Side-chain swaps in a nanobody modelled against an ArsR/SmtB family transcription factor

The target was a bacterial transcription factor of the ArsR/SmtB family, a group of DNA-binding regulators best known for sensing metals.

Target sequence: MLNDNAEARDDAADPLDAIELQEMLLVLGDPVRFKIVKGLARLGEANCTRLDLPVSKSTATHHFQVLRNAGVISTRNEGTARLSTLREREMERRFPGFLKAVLQQQD

Starting nanobody sequence: QVQLQESGGGLVQAGGSLRLSCAASGSISDDDNVGWYRQAPGKQREFVAISWIFGDRAAGSVKGRFTISRDNAKNTVYLQMNSLEPEDTAVYYCNVRKDDDNYWGQGTQVTVSA

The two are predicted to dock like this:
């Protein structure tokens, strides 16, 4: 085992490394994506239904894809469910303090 | 599953230009992130350029000299490399990100001589 951190440097390029803060503000500036991120922070891991988003399923799918492609969330399959989580550690590493500031708002 | 094949690399003198192409075996849509990375001997792979839903951008080290473009109808990604310098010598890799899946080509060597 050599360079066991190689995955962050190598075969699965972390999209966060290609994203600047100004672009991340565009990613999170959409009301639906903002609701997704806050919902996942509360629930830990969730599918689209659990988040109760105010848009069609196809629109929600688009927003999840944007978040995944920006590296904000990752998604795994469990049976027929697609479960998403925030990449909190990676977000904090790339943009120190940013996700925390986003998540501190209360209703 | 998408397979990517880079082409267009080679040996070029400093100040010269090259255009890299990346052919994809599957469809590329506007929502997919497409990009170029490079790896010089003894260094880690580094970001070169991205084209995604929020636009096109090159890394600071190649800003103004390298331009990414794509032709989704041909499932092809390009990297135009101008004003090449010896420090640009590396293996260049095409990358496509669809959902959580990353696809990489095998790379094409670019060598810039003084």
């Amino acid at each position: 085992m050599l360079n066991d951190n190689a995955e962050a440097r190598d075969d699965a390029a972390d999209p966060l490394d290609a994203i600047e803060l100004q672009e991340m503000l565009l990613v999170l500036g959409d009301p639906v994506r903002f609701k997704i991120v806050k919902g996942l922070a509360r629930l830990g891991e969730a599918n689209c239904t659990r988040l109760d988003l105010p848009v069609s399923k196809s629109t929600a799918t688009h927003h999840f894809q944007v978040l995944r492609n920006a590296g904000v969330i990752s998604t795994r399959n469990e049976g027929t469910a697609r479960l998403s989580t925030l990449r909190e550690r990676e977000m904090e590493r790339r943009f120190p303090g940013f996700l925390k500031a986003v998540l501190q708002q209360q209703d | 599953q998408v397979q990517l094949q880079e082409s267009g690399g080679g040996l070029v003198q400093a100040g010269g230009s090259l255009r890299l192409s990346c052919a994809a075996s599957g469809s590329i849509s506007d929502d997919d992130n497409v990009g170029w990375y490079r790896q010089a001997p003894g260094k880690q792979r580094e970001f070169v350029a991205i084209s995604w839903i929020f636009g096109d951008r090159a890394a600071g080290s190649v800003k103004g000299r390298f331009t990414i473009s794509r032709d989704n109808a041909k499932n092809t990604v390009y990297l135009q490399m101008n004003s090449l310098e010896p420090e640009d010598t590396a293996v260049y890799y095409c990358n496509v990100r669809k959902d959580d899946d990353n696809y990489w080509g095998q790379g094409t060597q670019v060598t810039v001589s003084a």

Both chains are numbered sequentially, without an antibody numbering scheme. The site on the target combined helical residues, including A18, E23, L26, V27 and Q65 to A70, with the strand from I73 to T75 and loop residues such as A13, I19 and E20. Every structure described here was computed, and every effect on binding was estimated from those models without measurement. Each candidate was made from the best design so far and compared with it.

The first candidate combined D31F in the nanobody's CDR1 with D99N in CDR3. The backbone of D31 had hydrogen-bonded to target N69, while D99 formed a salt bridge with target R68. The pair was predicted to be severely damaging, and no reliable complex emerged. Either the aromatic bulk or the lost charge could have been responsible.

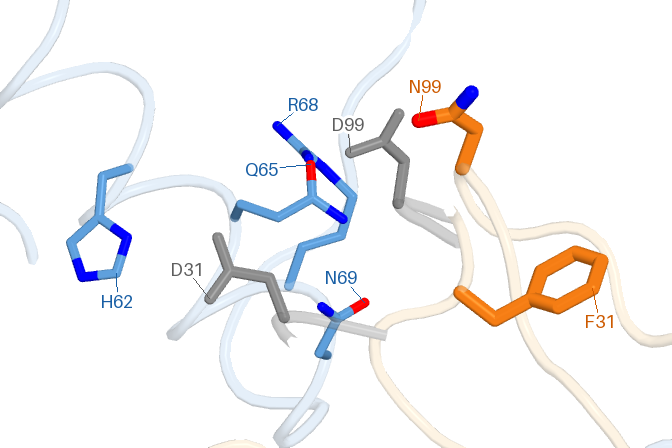
D31F and D99N near target H62, Q65, R68 and N69, with old side chains gray, new ones orange and target residues blue. Throughout, dashed lines are the polar contacts of just the one model drawn; the text follows the consensus of the predictions, so the two can differ.

D31W replaced the same aspartate, this time alongside R57W in CDR2. R57 had formed salt bridges with target E20 and E23 and a hydrogen bond to the backbone of target A18. The candidate ranked far worse and could not be placed with confidence. Tryptophan offers no charge to an acidic patch, although the ring at position 31 may also have interfered.

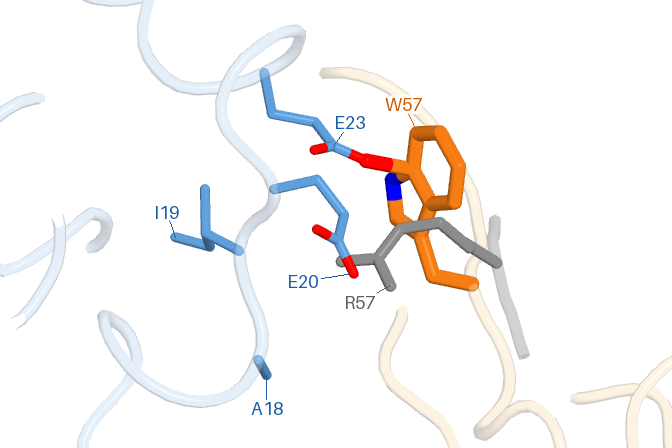
R57W beside target A18, I19, E20 and E23.

D31N and D99I removed the acids at the positions contacting target N69 and R68. Predicted affinity increased, and this became the best design so far. N31 hydrogen-bonded to target H62 and, through its backbone, to Q65 and N69. I99 rested against target T61 and Q65, and its backbone bonded to R68. Nearby, nanobody D32 and K98 gained hydrogen bonds to target Q65 and R68, respectively. This wider network plausibly outweighed the lost salt bridge, the loss of nanobody F54's contact with target V66, and the closer approach of nanobody R97 to the like-charged R68.

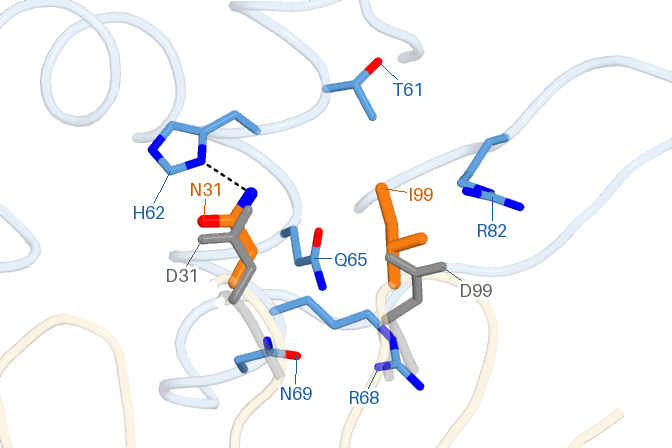
D31N and D99I among target T61, H62, Q65, R68 and N69.

R57G and R97Y changed the arginine facing target E20 and E23 and the one that lay against target P15 and N69 while bonding to the backbone of R68. This candidate ranked worse. The nanobody shifted, G57 made no lasting contact, and Y97 leaned on P15, R68 and N69 without the earlier hydrogen bonds. Added nonpolar contacts with target A18 and V66 apparently could not replace the polar ones.

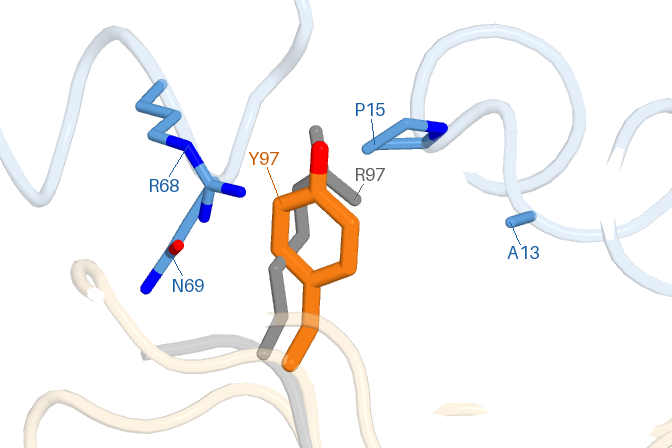
R97Y near target A13, P15, R68 and N69.

Within CDR3, R97Q shortened that same arginine, and I99E put an acid where isoleucine had met target T61 and Q65. Predicted affinity decreased sharply, leaving no trustworthy pose. Glutamine may have lacked the reach of arginine, and any attraction between the new acid and target R68 did not rescue the pair.

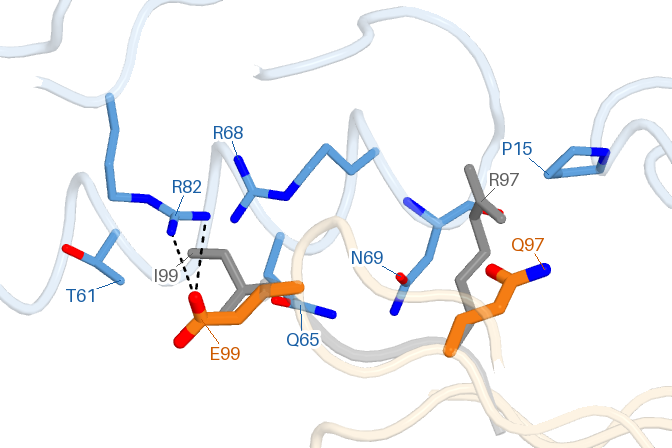
R97Q and I99E around target P15, T61, Q65, R68 and N69.

W52Y was paired with D101Q. Nanobody W52 had covered target I19, E23, V27 and A70 and hydrogen-bonded to E23, whereas D101 only grazed target R68. The swaps were predicted to be highly damaging, and the binding mode became uncertain. A smaller ring filling this largely nonpolar patch less well was the likelier, though untested, explanation.

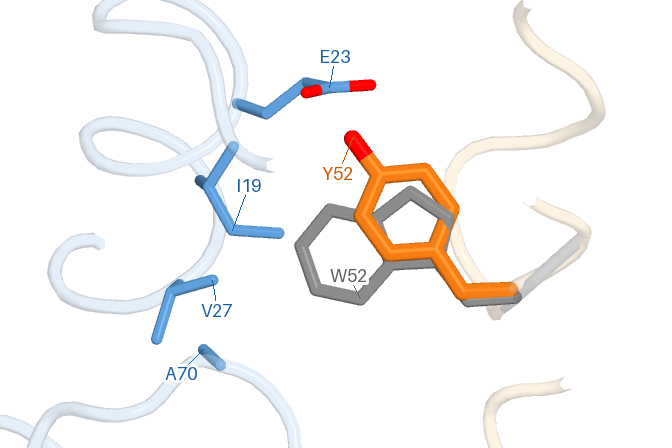
W52Y, overlaid on the earlier design's pose, with target I19, E23, V27 and A70.

K98R and D101E each preserved charge. Nanobody K98 had bonded to target R68 through its backbone, and D101 lay at the margin of the same residue. The candidate ranked far worse, with no dependable complex. The earlier contacts did not explain so large a loss.

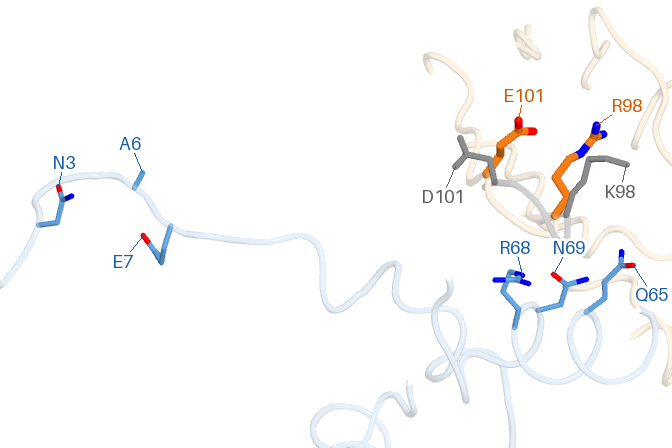
K98R and D101E near target A6, E7, Q65, R68 and N69.

F54W enlarged the CDR2 ring lying on target L26 and V27, while N102D altered a CDR3 residue that had just brushed target R68. A large decrease in predicted affinity followed. Yet W54 additionally reached target V66, D102 formed a salt bridge with R68, and nanobody I99 met target R82. These gains left the result unexplained and showed that more contacts need not make a better design.

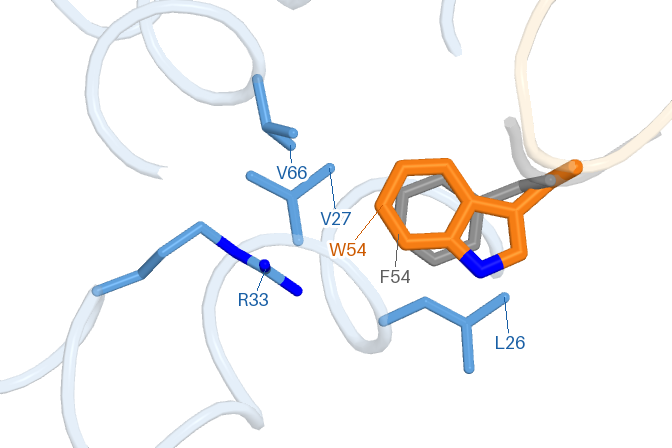
F54W against target L26, V27, R33 and V66.

K98D reversed the charge of the residue whose backbone bonded to target R68, and N102R added a positive charge at the fringe of that contact. Together they were predicted to be very damaging, and the model settled on no credible pose. Repulsion between nanobody R102 and target R68, or a disturbed loop, might have contributed.

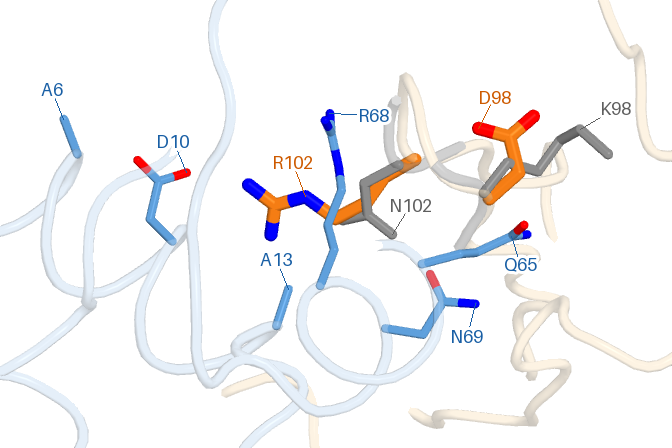
K98D and N102R near target A6, D10, A13 and R68.

N31G removed the side chain from a residue bonded to target H62, Q65 and N69, and D101S trimmed the acid at the edge of target R68. The result ranked much worse. In the shifted pose, G31 scarcely reached N69, S101 had no steady partner, and the hydrogen bonds from nanobody D32 and K98 disappeared. The polar network seemed to have loosened without compensation.

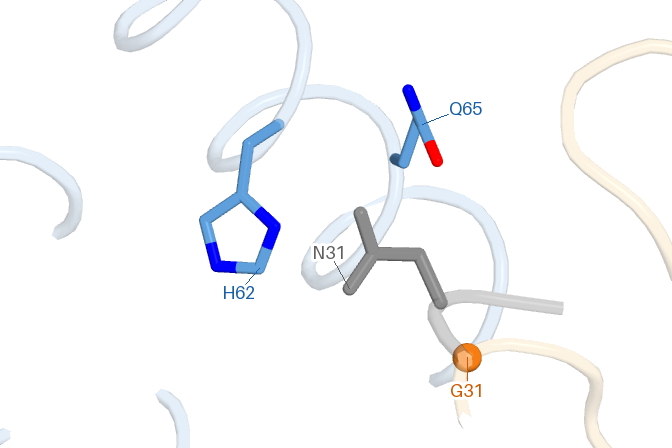
N31G beside target H62 and Q65.

F54L and R97I placed aliphatic side chains where the nanobody had met target L26 and V27 with a ring, and target P15, R68 and N69 with an arginine. Predicted affinity decreased steeply, and no convincing arrangement was found. Isoleucine cannot donate side-chain hydrogen bonds, and leucine probably covered less nonpolar surface.

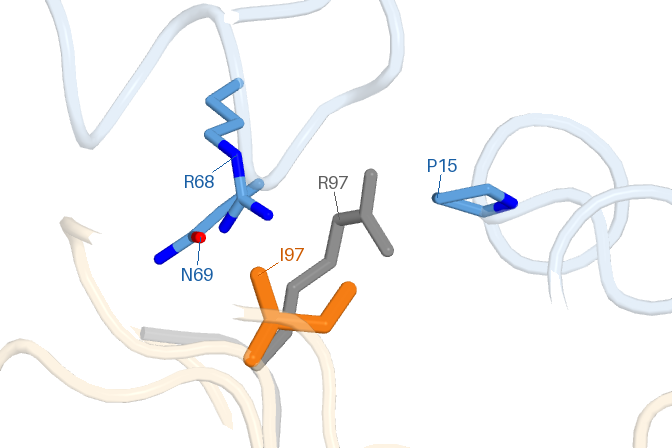
R97I near target P15, R68 and N69.

R57T changed the salt-bridge partner of target E20 and E23, while Y103F removed a hydroxyl from a nanobody residue with no steady target contact. This combination ranked far worse and lacked a reliable pose. As with tryptophan and glycine at position 57, the missing positive charge was a reasonable suspect.

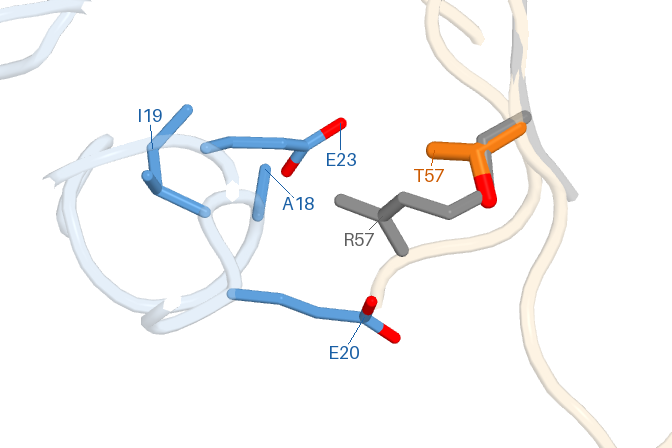
R57T, superimposed on the earlier design's pose, with target A18, I19, E20 and E23.

N31A and R97N shortened the residue bonded to target H62 and the one bonded to the backbone of target R68, both of which also contacted N69. The swaps were predicted to be strongly damaging, and the complex was poorly defined. Weakening the CDR1 and CDR3 holds on one helix together may have been too costly.

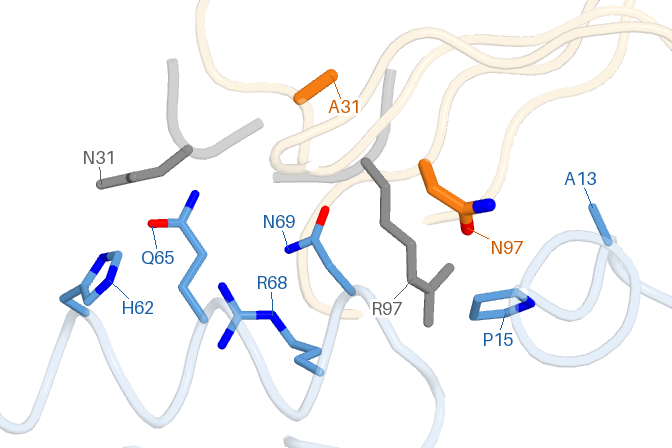
N31A and R97N around target P15, H62, Q65, R68 and N69.

F54L, at the contact with target L26 and V27, was next combined with D101E, at the periphery of target R68. The candidate ranked far worse, again without a secure placement. Each swap had appeared in another unfavorable pair, so neither could be singled out.

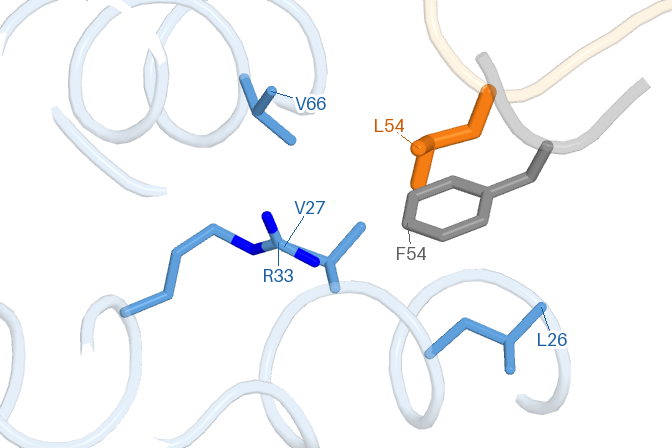
F54L facing target L26, V27, R33 and V66.

I99G removed the side chain resting on target T61 and Q65, and D101Y replaced the acid that skimmed target R68. The pair was predicted to be advantageous and was carried forward as the best design so far. The pose shifted, giving up the bonds from nanobody N31 and D32 to Q65. The G99 backbone now bonded to target N69, nanobody R97 bonded to the backbone of N69, and nanobody D100 settled against target R68 and S74. Y101 itself made no steady contact. Glycine may have let CDR3 reseat toward the strand, but neither swap was tested alone.

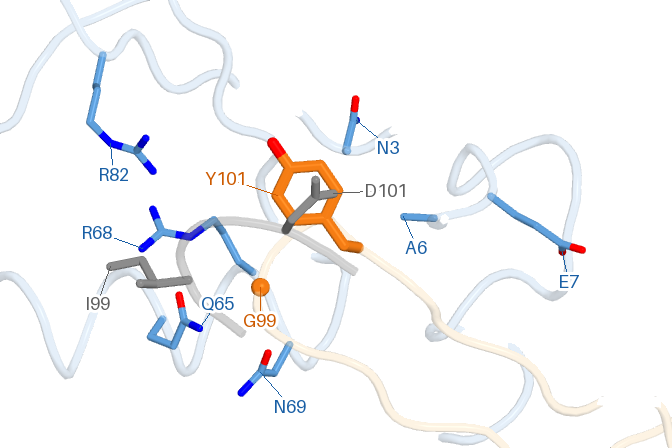
I99G and D101Y near target Q65, R68, N69 and R82.

N33H and D100E enlarged residues that hydrogen-bonded to the target backbone, N33 at N69 and D100 at T75. Predicted affinity decreased greatly, and no pose could be trusted. Bonds to a backbone demand precise geometry, which longer or bulkier side chains probably missed.

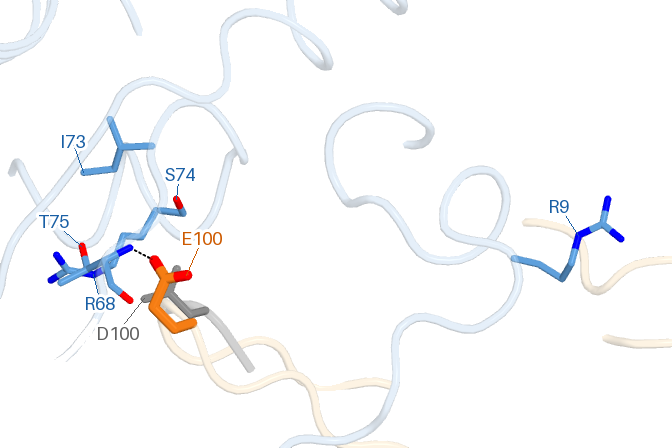
D100E beside target R68, I73, S74 and T75.

F54V shrank the side chain that now covered target L26, V27 and V66, and R97Y replaced the arginine bonded to the backbone of target R68 and N69. The candidate ranked far worse. V54 touched only target E23 and L26, while Y97 lay against P15 and N69 without those hydrogen bonds. Nanobody G99 and D100 also lost their recently gained contacts, suggesting that both the nonpolar patch and the seating of CDR3 had suffered.

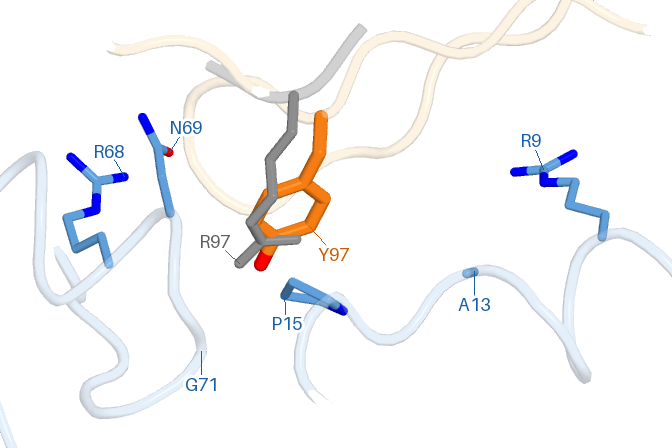
R97Y near target P15, R68, N69 and G71.

The best design overall carried D31N, D99G and D101Y. It ranked far better than the starting nanobody and had a confidently modelled interface.

Final nanobody sequence: QVQLQESGGGLVQAGGSLRLSCAASGSISDNDNVGWYRQAPGKQREFVAISWIFGDRAAGSVKGRFTISRDNAKNTVYLQMNSLEPEDTAVYYCNVRKGDYNYWGQGTQVTVSA

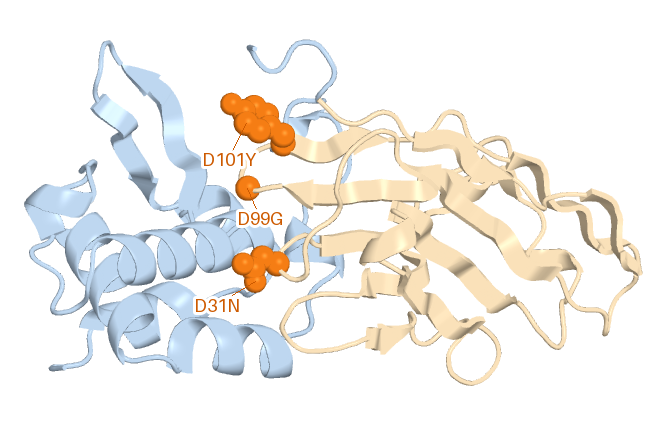
The final complex, with the target pale blue, the nanobody pale orange and side chains that differ from the start as orange spheres.

Because swaps always came in pairs, preferences at single positions remained inferences. The predictions favored tryptophan at nanobody position 52 and phenylalanine at 54 over the largely nonpolar surface of target I19, L26, V27, V66 and A70, with arginine at 57 facing target E20 and E23. Framework residues F47 and W104 covered target A18 and A12 to A13, respectively, but were never varied. Around target R68, N69 and T75, the models favored hydrogen bonding, much of it to the backbone, from nanobody N31, N33, R97 and D100, together with glycine at 99 paired with tyrosine at 101. They argued against removing either interface arginine, resizing the CDR2 rings, placing an aromatic or very small residue at 31, lengthening 33 and 100, or adding an acid merely to pair with target R68.